Binder substitutions against an archaeal esterase

The target is an esterase from Archaea.

Target sequence: MREHTSHFRVGFGDTDSTGRVYFPVYVRWIDEAFIEMLRLAGVTFKPDGGLRVDDETLGVTFVIGEYSCRIESPSTYDDQILVRVHVEEVRKKVLRVEALISTPAQDLILAKGGITYVCVDMSSGKSAEIPDKILSRIL

Starting minibinder: MIIIFVDGKKIFILKLANQTILIVENEDYVDQYLVKDGEPYFLGSAKKEDGQIKDFRVRFPYLD

Modelled complex:
């Protein structure tokens, strides 16, 4: 599974005092859409942040190396939001996820962004190669 | 979204999967920090356009 689309509805807790979606919410939406893509592929986070493939703990996690977003149009309470994420690039230790955020009809681009994830060995805290068991689920 | 006030500044807490980011509001910009072991580490700033952040990028210091 190399791409996924999540649906969100803007809640009051997503907006600032101007009534518009507060900018960090877009990053949270991208991250949540990617986590859902992983979950649908059988790749899940444990509460401590460690990754599993089905029932197998892998001893690694993803941490963020970079995030970015360009907001093209504002959104407000009760708007429905479509977040399409895809795996743009895979390197030995690094995974780039890019996102297109739009209205449900996909006739208006609300934002474009992405997150670069780095695979980390939980015991050492150092970057590590992404396990093939994970790669086989998202490529 | 969690908002707290420290010395008159708004601080927003952004929870991503396994990381916590602090967004510290200033008049014309916001500062972003990674929380690691209970300590904040500065990541970068974003400028406001018409009172809003419309374009931003943060690179995390690290990891070989």
């Amino acid at each position: 599974m190399r791409e996924h689309t999540s649906h969100f509805r803007v809640g009051f807790g997503d907006t600032d005092s101007t009534g518009r979606v507060y900018f960090p919410v877009y990053v949270r939406w991208i991250d949540e859409a990617f986590i859902e893509m992983l979950r649908l592929a059988g790749v899940t986070f444990k509460p401590d942040g460690g990754l599993r493939v089905d029932d197998e703990t892998l001893g690694v996690t993803f941490v963020i190396g970079e995030y970015s977003c360009r907001i093209e149009s504002p959104s407000t309470y009760d708007d429905q939001i479509l977040v399409r994420v895809h795996v743009e690039e895979v390197r030995k230790k690094v995974l780039r996820v890019e996102a297109l955020i739009s209205t449900p009809a996909q006739d208006l681009i609300l934002a474009k962004g992405g997150i670069t994830y780095v695979c980390v060995d939980m015991s050492s805290g150092k970057s590590a190669e992404i396990p093939d068991k994970i790669l086989s689920r998202i490529l | 979204m969690i908002i707290i006030f420290v010395d008159g500044k708004k601080i927003f807490i952004l929870k991503l999967a396994n990381q916590t980011i602090l967004i510290v509001e200033n008049e014309d910009y916001v500062d972003q920090y990674l929380v690691k072991d209970g300590e904040p580490y500065f990541l970068g700033s974003a400028k406001k356009e018409d009172g809003q952040i419309k374009d931003f990028r943060v690179r995390f210091p690290y990891l070989d």

All structures and binding effects here are computed predictions, not measurements.

1. The variant I23R/Q32N/K54E/V58K changes four binder contacts: I23 packs against target F23 and P24, Q32 hydrogen-bonds to Y67, and K54 and V58 pair with the backbones of I71 and Y67. The predicted result is a large setback, with no reliable bound arrangement. Putting charges at the hydrophobic positions 23 and 58 may be costly, but neither is tested alone.

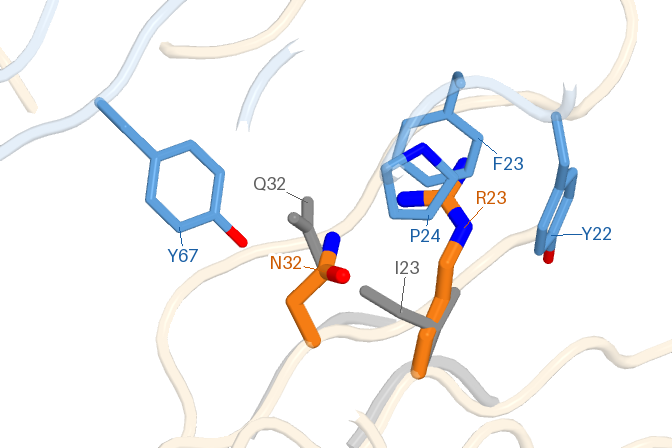
I23R and Q32N near target Y22, F23, P24 and Y67, with the variant overlaid on the earlier pose (old side chains gray, new orange, target blue). Here and below, any dashes link polar atoms that lie close in one sampled model; the discussion ignores those that don't recur across predictions.

2. Q32I replaces only the strand glutamine that hydrogen-bonds to target Y67. Predicted binding drops sharply. Isoleucine hardly reaches Y67, and binder N18 loses its bond to target T61. The branched side chain probably gives up a polar contact without supplying useful packing in exchange.

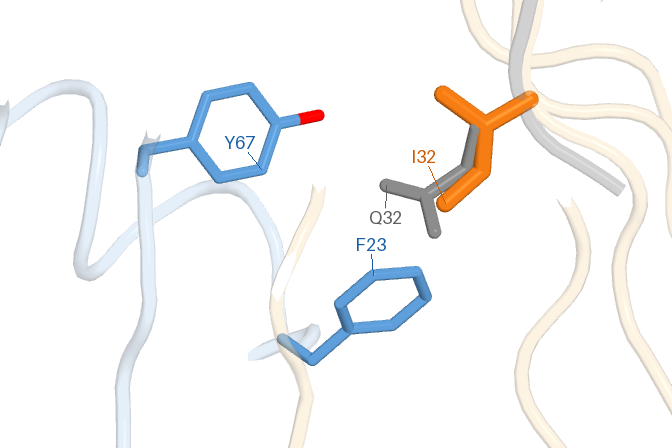
Q32I beside target F23 and Y67.

3. R57Y swaps out a strand arginine that lies against target E66 and S68 and forms a salt bridge with E66. It likely leaves complex formation unaffected, and the parent sequence stays. Tyrosine covers the same residues and hydrogen-bonds to E66, suggesting that the charge is dispensable.

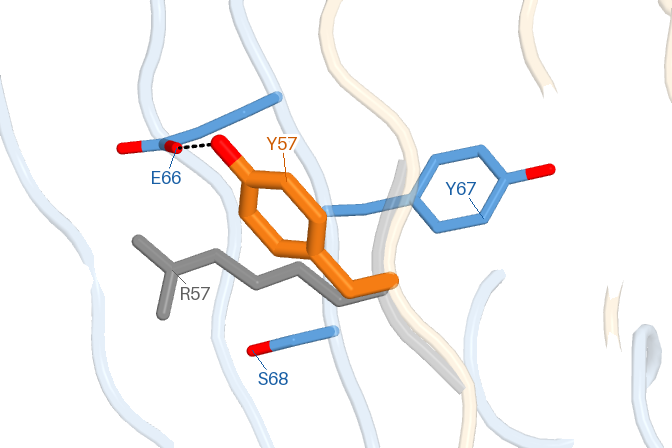
R57Y with target E66, Y67 and S68.

4. In A17S/R57Q/V58L/D64H, the original A17 bonds through its backbone to target D31, R57 pairs with E66, V58 lies along Y67, and the terminal D64 hydrogen-bonds to S127. The predicted effect is weaker binding. S17 adds a bond to D31, Q57 hydrogen-bonds to E66, and L58 keeps the valine's contacts, but H64 has no lasting partner. Losing the terminal contact could contribute, though the substitutions cannot be separated.

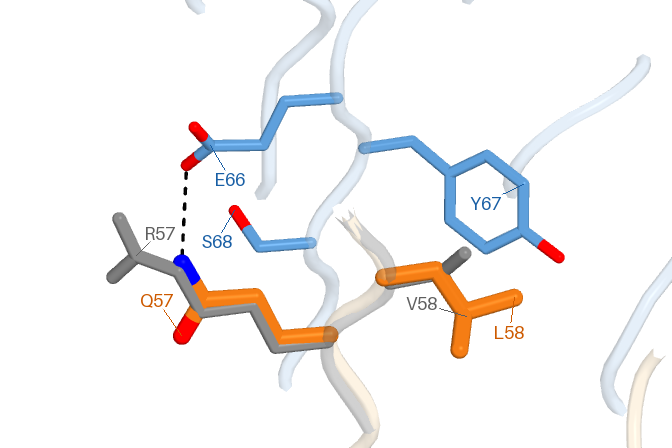
R57Q and V58L along target E66, Y67 and S68.

5. N18D puts a charge on the loop residue that hydrogen-bonds to target T61. The prediction is a setback. The bond disappears, and the aspartate only grazes target D48. Unlike an amide, a carboxylate cannot donate a hydrogen bond, and the nearby acid may also repel it.

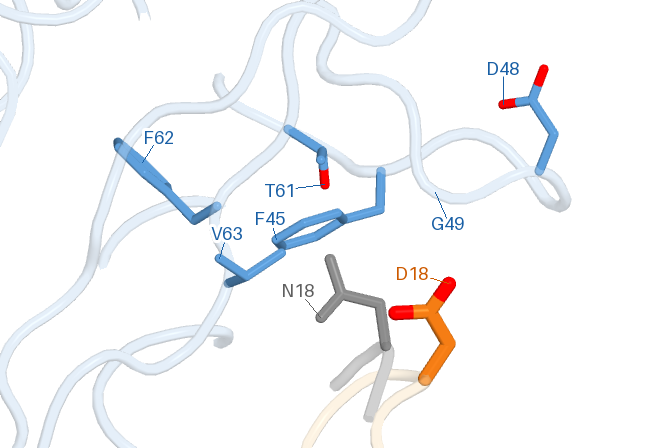
N18D among target F45, D48, T61, F62 and V63.

6. A17I enlarges the adjacent loop residue, whose contact is a backbone hydrogen bond to target D31. Predicted binding increases, and this becomes the parent sequence. Isoleucine keeps the bond and adds packing against target I35 and F45. It appears to fill a hydrophobic patch that alanine is too short to reach.

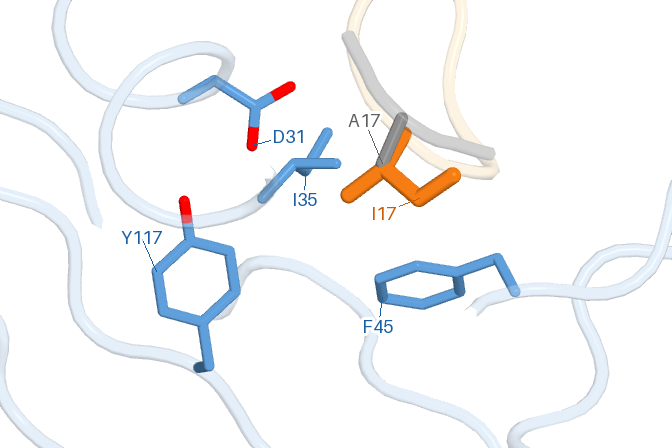
A17I with target D31, I35, F45 and Y117.

7. F12L/Q32H/F42K/D64N alters F12, which rests on target Y22, the hydrogen-bonding residues Q32 and D64, and F42, which is off the interface. The combination likely disfavors complex formation. L12 touches target Y22 and P24, while H32 keeps the Y67 bond and adds F23. N64 loses S127, making position 64 a suspect again, although F42K could affect the binder's own fold.

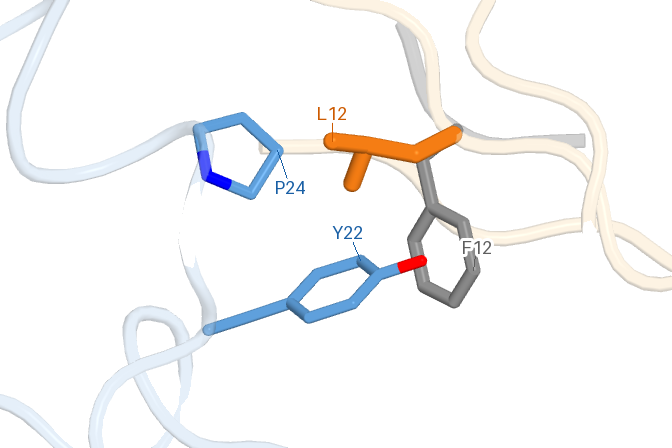
F12L next to target Y22 and P24.

8. R57L puts a nonpolar side chain in place of the arginine paired with target E66. Binding is predicted to get neither stronger nor weaker, so the parent sequence is kept. Leucine still lies against E66 and S68. Even a hydrogen bond seems unnecessary here, perhaps because water competes for these polar groups.

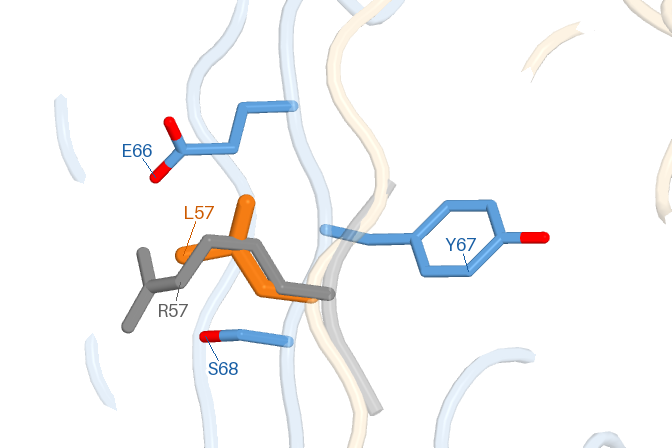
R57L with target E66, Y67 and S68.

9. In F12T/Q32H/Q52R/I53V, the outgoing F12 touches target Y22, Q32 bonds to Y67, loop residue Q52 only brushes D16, T18 and R20, and I53 touches F23. This is a predicted improvement and the new parent sequence. R52 forms a salt bridge with target D16 and a hydrogen bond with T18, despite the like charge of R20 nearby. T12 and V53 keep their partners, while H32 trades the Y67 bond for packing on F23, so that bond is apparently replaceable. The arginine is a plausible source of the gain, but it is not isolated.

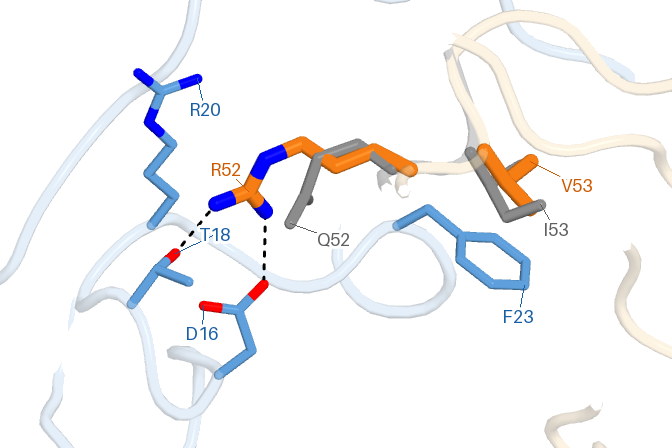
Q52R and I53V near target D16, T18, R20 and F23.

10. L16V/E25K/R52W shortens a strand leucine nestled among target V27, R28, D31, I64 and Y67, reverses the charge of E25, which bonds to Y22, and removes the arginine paired with D16. Predicted binding falls steeply. V16 reaches only D31 and I64, K25 loses Y22, and W52 lies against R20, I71 and P74 with no salt bridge. Binder N18 also loses its hydrogen bonds. An underfilled pocket and lost polar contacts may both contribute.

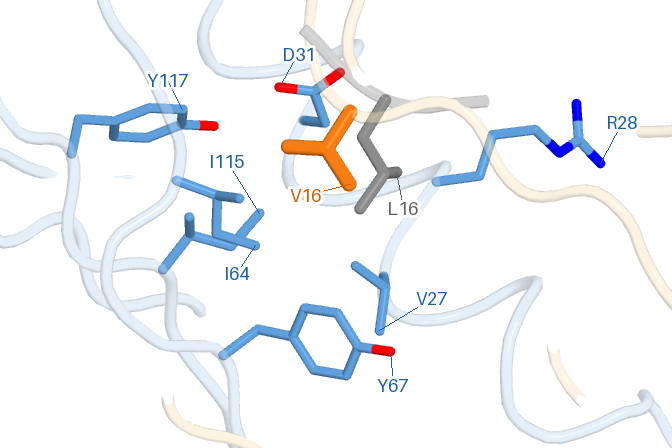
L16V among target V27, R28, D31, I64 and Y67.

11. L16I/I21L/F56M/V58L keeps all four strand positions hydrophobic. L16 occupies the pocket just described, F56 sits against target F23, V27, Y67 and C69, V58 lies along Y67, and I21 barely meets it. The variant is predicted to disfavor complex formation strongly. I16 loses V27, R28 and Y67, as valine did, and M56 loses packing on V27 and C69 while keeping its backbone bond. L21 and L58 change little. Shape probably matters here as well as hydrophobicity, though the blame cannot be assigned to one substitution.

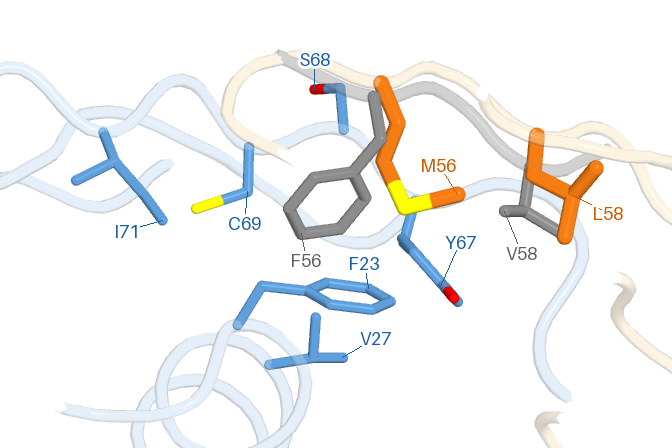
F56M and V58L against target F23, V27, Y67 and C69.

12. Q19L/E25R/D55L/R59L replaces four polar strand residues. Q19 touches target V63 and I64 and bonds to the I64 backbone, E25 bonds to Y22, D55 lies against R70, and R59 forms a salt bridge with E66. The predicted effect is much weaker binding. Each new residue keeps some packing, but both hydrogen bonds and the salt bridge vanish, and D55L removes a negative charge beside target R70. These losses may add up, or one may dominate.

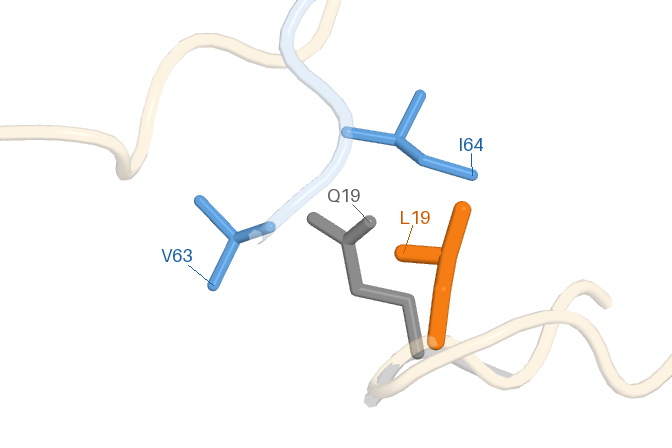
Q19L beside target V63 and I64.

13. H32W/A46S/K54I changes H32, which touches target F23, A46, which is away from the interface, and loop residue K54, which pairs with the I71 backbone. The prediction is an improvement, so this becomes the parent sequence. W32 spans target F23 and Y67, I54 keeps the backbone bond, and S46 makes no lasting contact. Binder M1, I3 and T12 also gain contacts with target Y22. A broad ring bridging two aromatics is a reasonable explanation, although W32 is never tested alone.

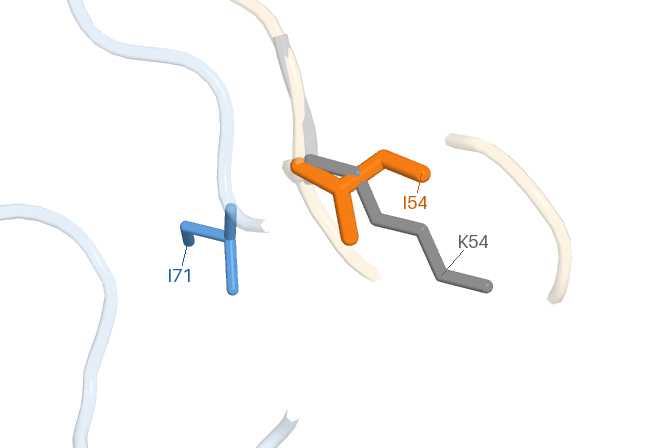
K54I next to target I71.

14. R57N shortens the arginine that pairs with target E66 and now also sits near the like charge of R96. Predicted binding is essentially unchanged, and the parent sequence stays. Asparagine hydrogen-bonds to E66 and still touches S68. As with tyrosine and leucine, the salt bridge seems to offer little net benefit.

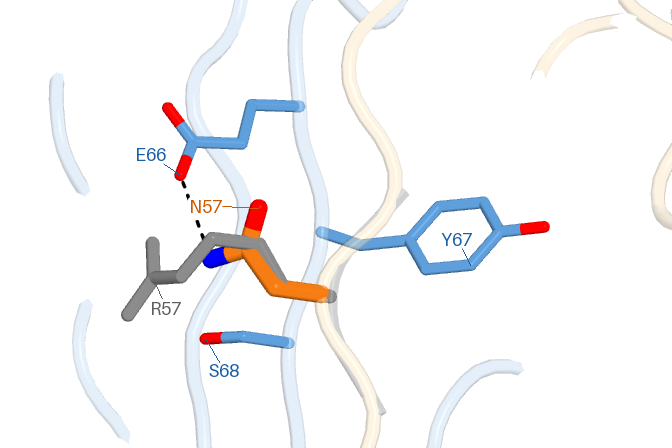
R57N with target E66, Y67 and S68.

15. M1Q/K10R/Y62F/L63Y works on both ends of the binder. M1 touches target Y22 and V25, K10 touches Y22, Y62 has no steady partner, and L63 skims the surface around V118 and V120. The set likely disfavors complex formation. Q1 trades its packing for a bond to the target's G13 backbone, R10 adds contacts with T15 and D16, Y63 settles on V63 and V120, and F62 stays unengaged. Binder I3 loses Y22, so reduced packing there may outweigh the additions, but the contacts give no clear answer.

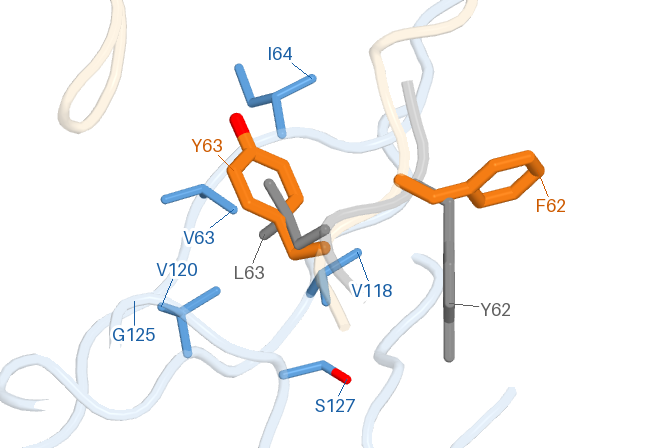
L63Y and Y62F near target V63, V118, V120 and S127.

16. Q19T shortens the glutamine that touches target V63 and I64 and bonds to the I64 backbone. Binding is expected to get neither stronger nor weaker, and the parent sequence is retained. Threonine loses the bond and scarcely touches I64. Those contacts therefore seem expendable, and their loss alone is unlikely to explain variant 12.

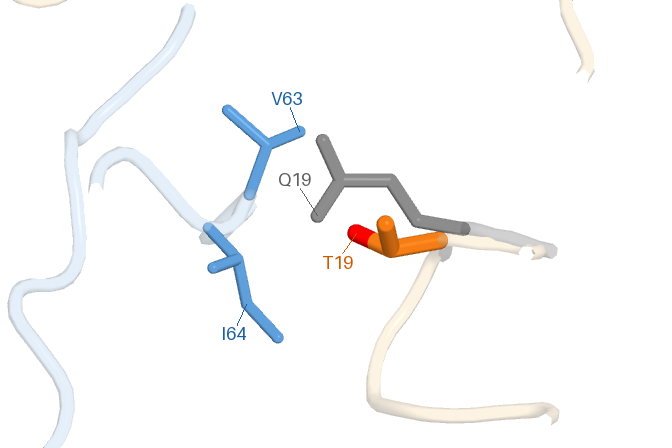
Q19T beside target V63 and I64.

17. V30W/L63F/D64N changes V30, which touches target F23, the loosely engaged L63, and D64, which now forms a salt bridge with K93 and hydrogen-bonds to S127. This is a large predicted setback. W30 adds target Y22 and F63 packs against V63, V118 and V120, but N64 loses its contacts. Elsewhere, binder L14 loses P24 and E25 loses its Y22 bond. The missing acid may matter, and the bulky tryptophan may disturb its neighbors.

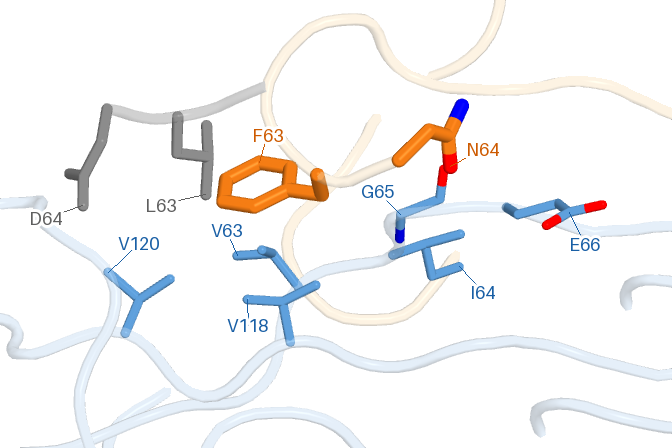
L63F and D64N near target V63, V118 and V120, with the old binder overlaid on the new pose.

The best design is variant 13, which has a confidently modelled interface and is predicted to bind far better than the start. It carries F12T/A17I/Q32W/A46S/Q52R/I53V/K54I.

Final sequence: MIIIFVDGKKITILKLINQTILIVENEDYVDWYLVKDGEPYFLGSSKKEDGRVIDFRVRFPYLD

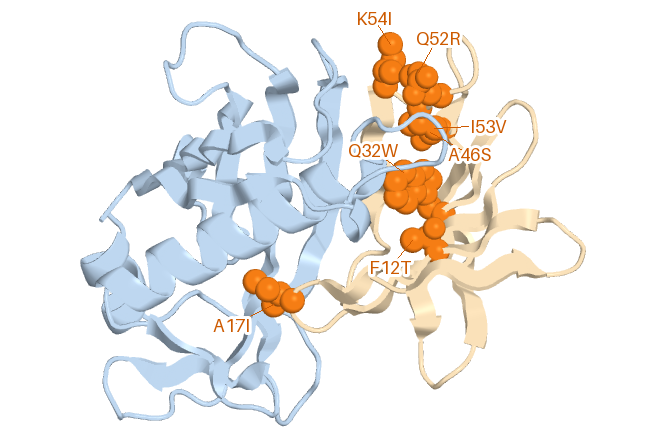
The final complex, with the target pale blue, the binder pale orange and the changed side chains as orange spheres.

The predictions favor a binder whose residues 54, 56, 58 and 60 pair backbone to backbone with target I71, C69, Y67 and G65. Alongside that strand, they favor well-fitted hydrophobic side chains: leucine at 16 and phenylalanine at 56 around target V27 and Y67, and isoleucine at 23 against F23 and P24. Isoleucine at 17, reaching target I35 and F45, is the only gain shown by a single substitution. Tryptophan at 32, across target F23 and Y67, is supported only in combination.

Among the binder's polar residues, the predictions favor asparagine at 18 for target T61. With less certainty, they favor arginine at 52 for target D16 and T18, glutamate at 25 for Y22, and aspartate at 64 for K93 and S127. Binder position 57 tolerates varied side chains, and 19 accepts threonine.

Avoid aspartate at binder position 18 and isoleucine at 32. Evidence from combined substitutions also argues against β-branched residues at 16, charges at 23 and 58, and extra bulk at 30 and 63.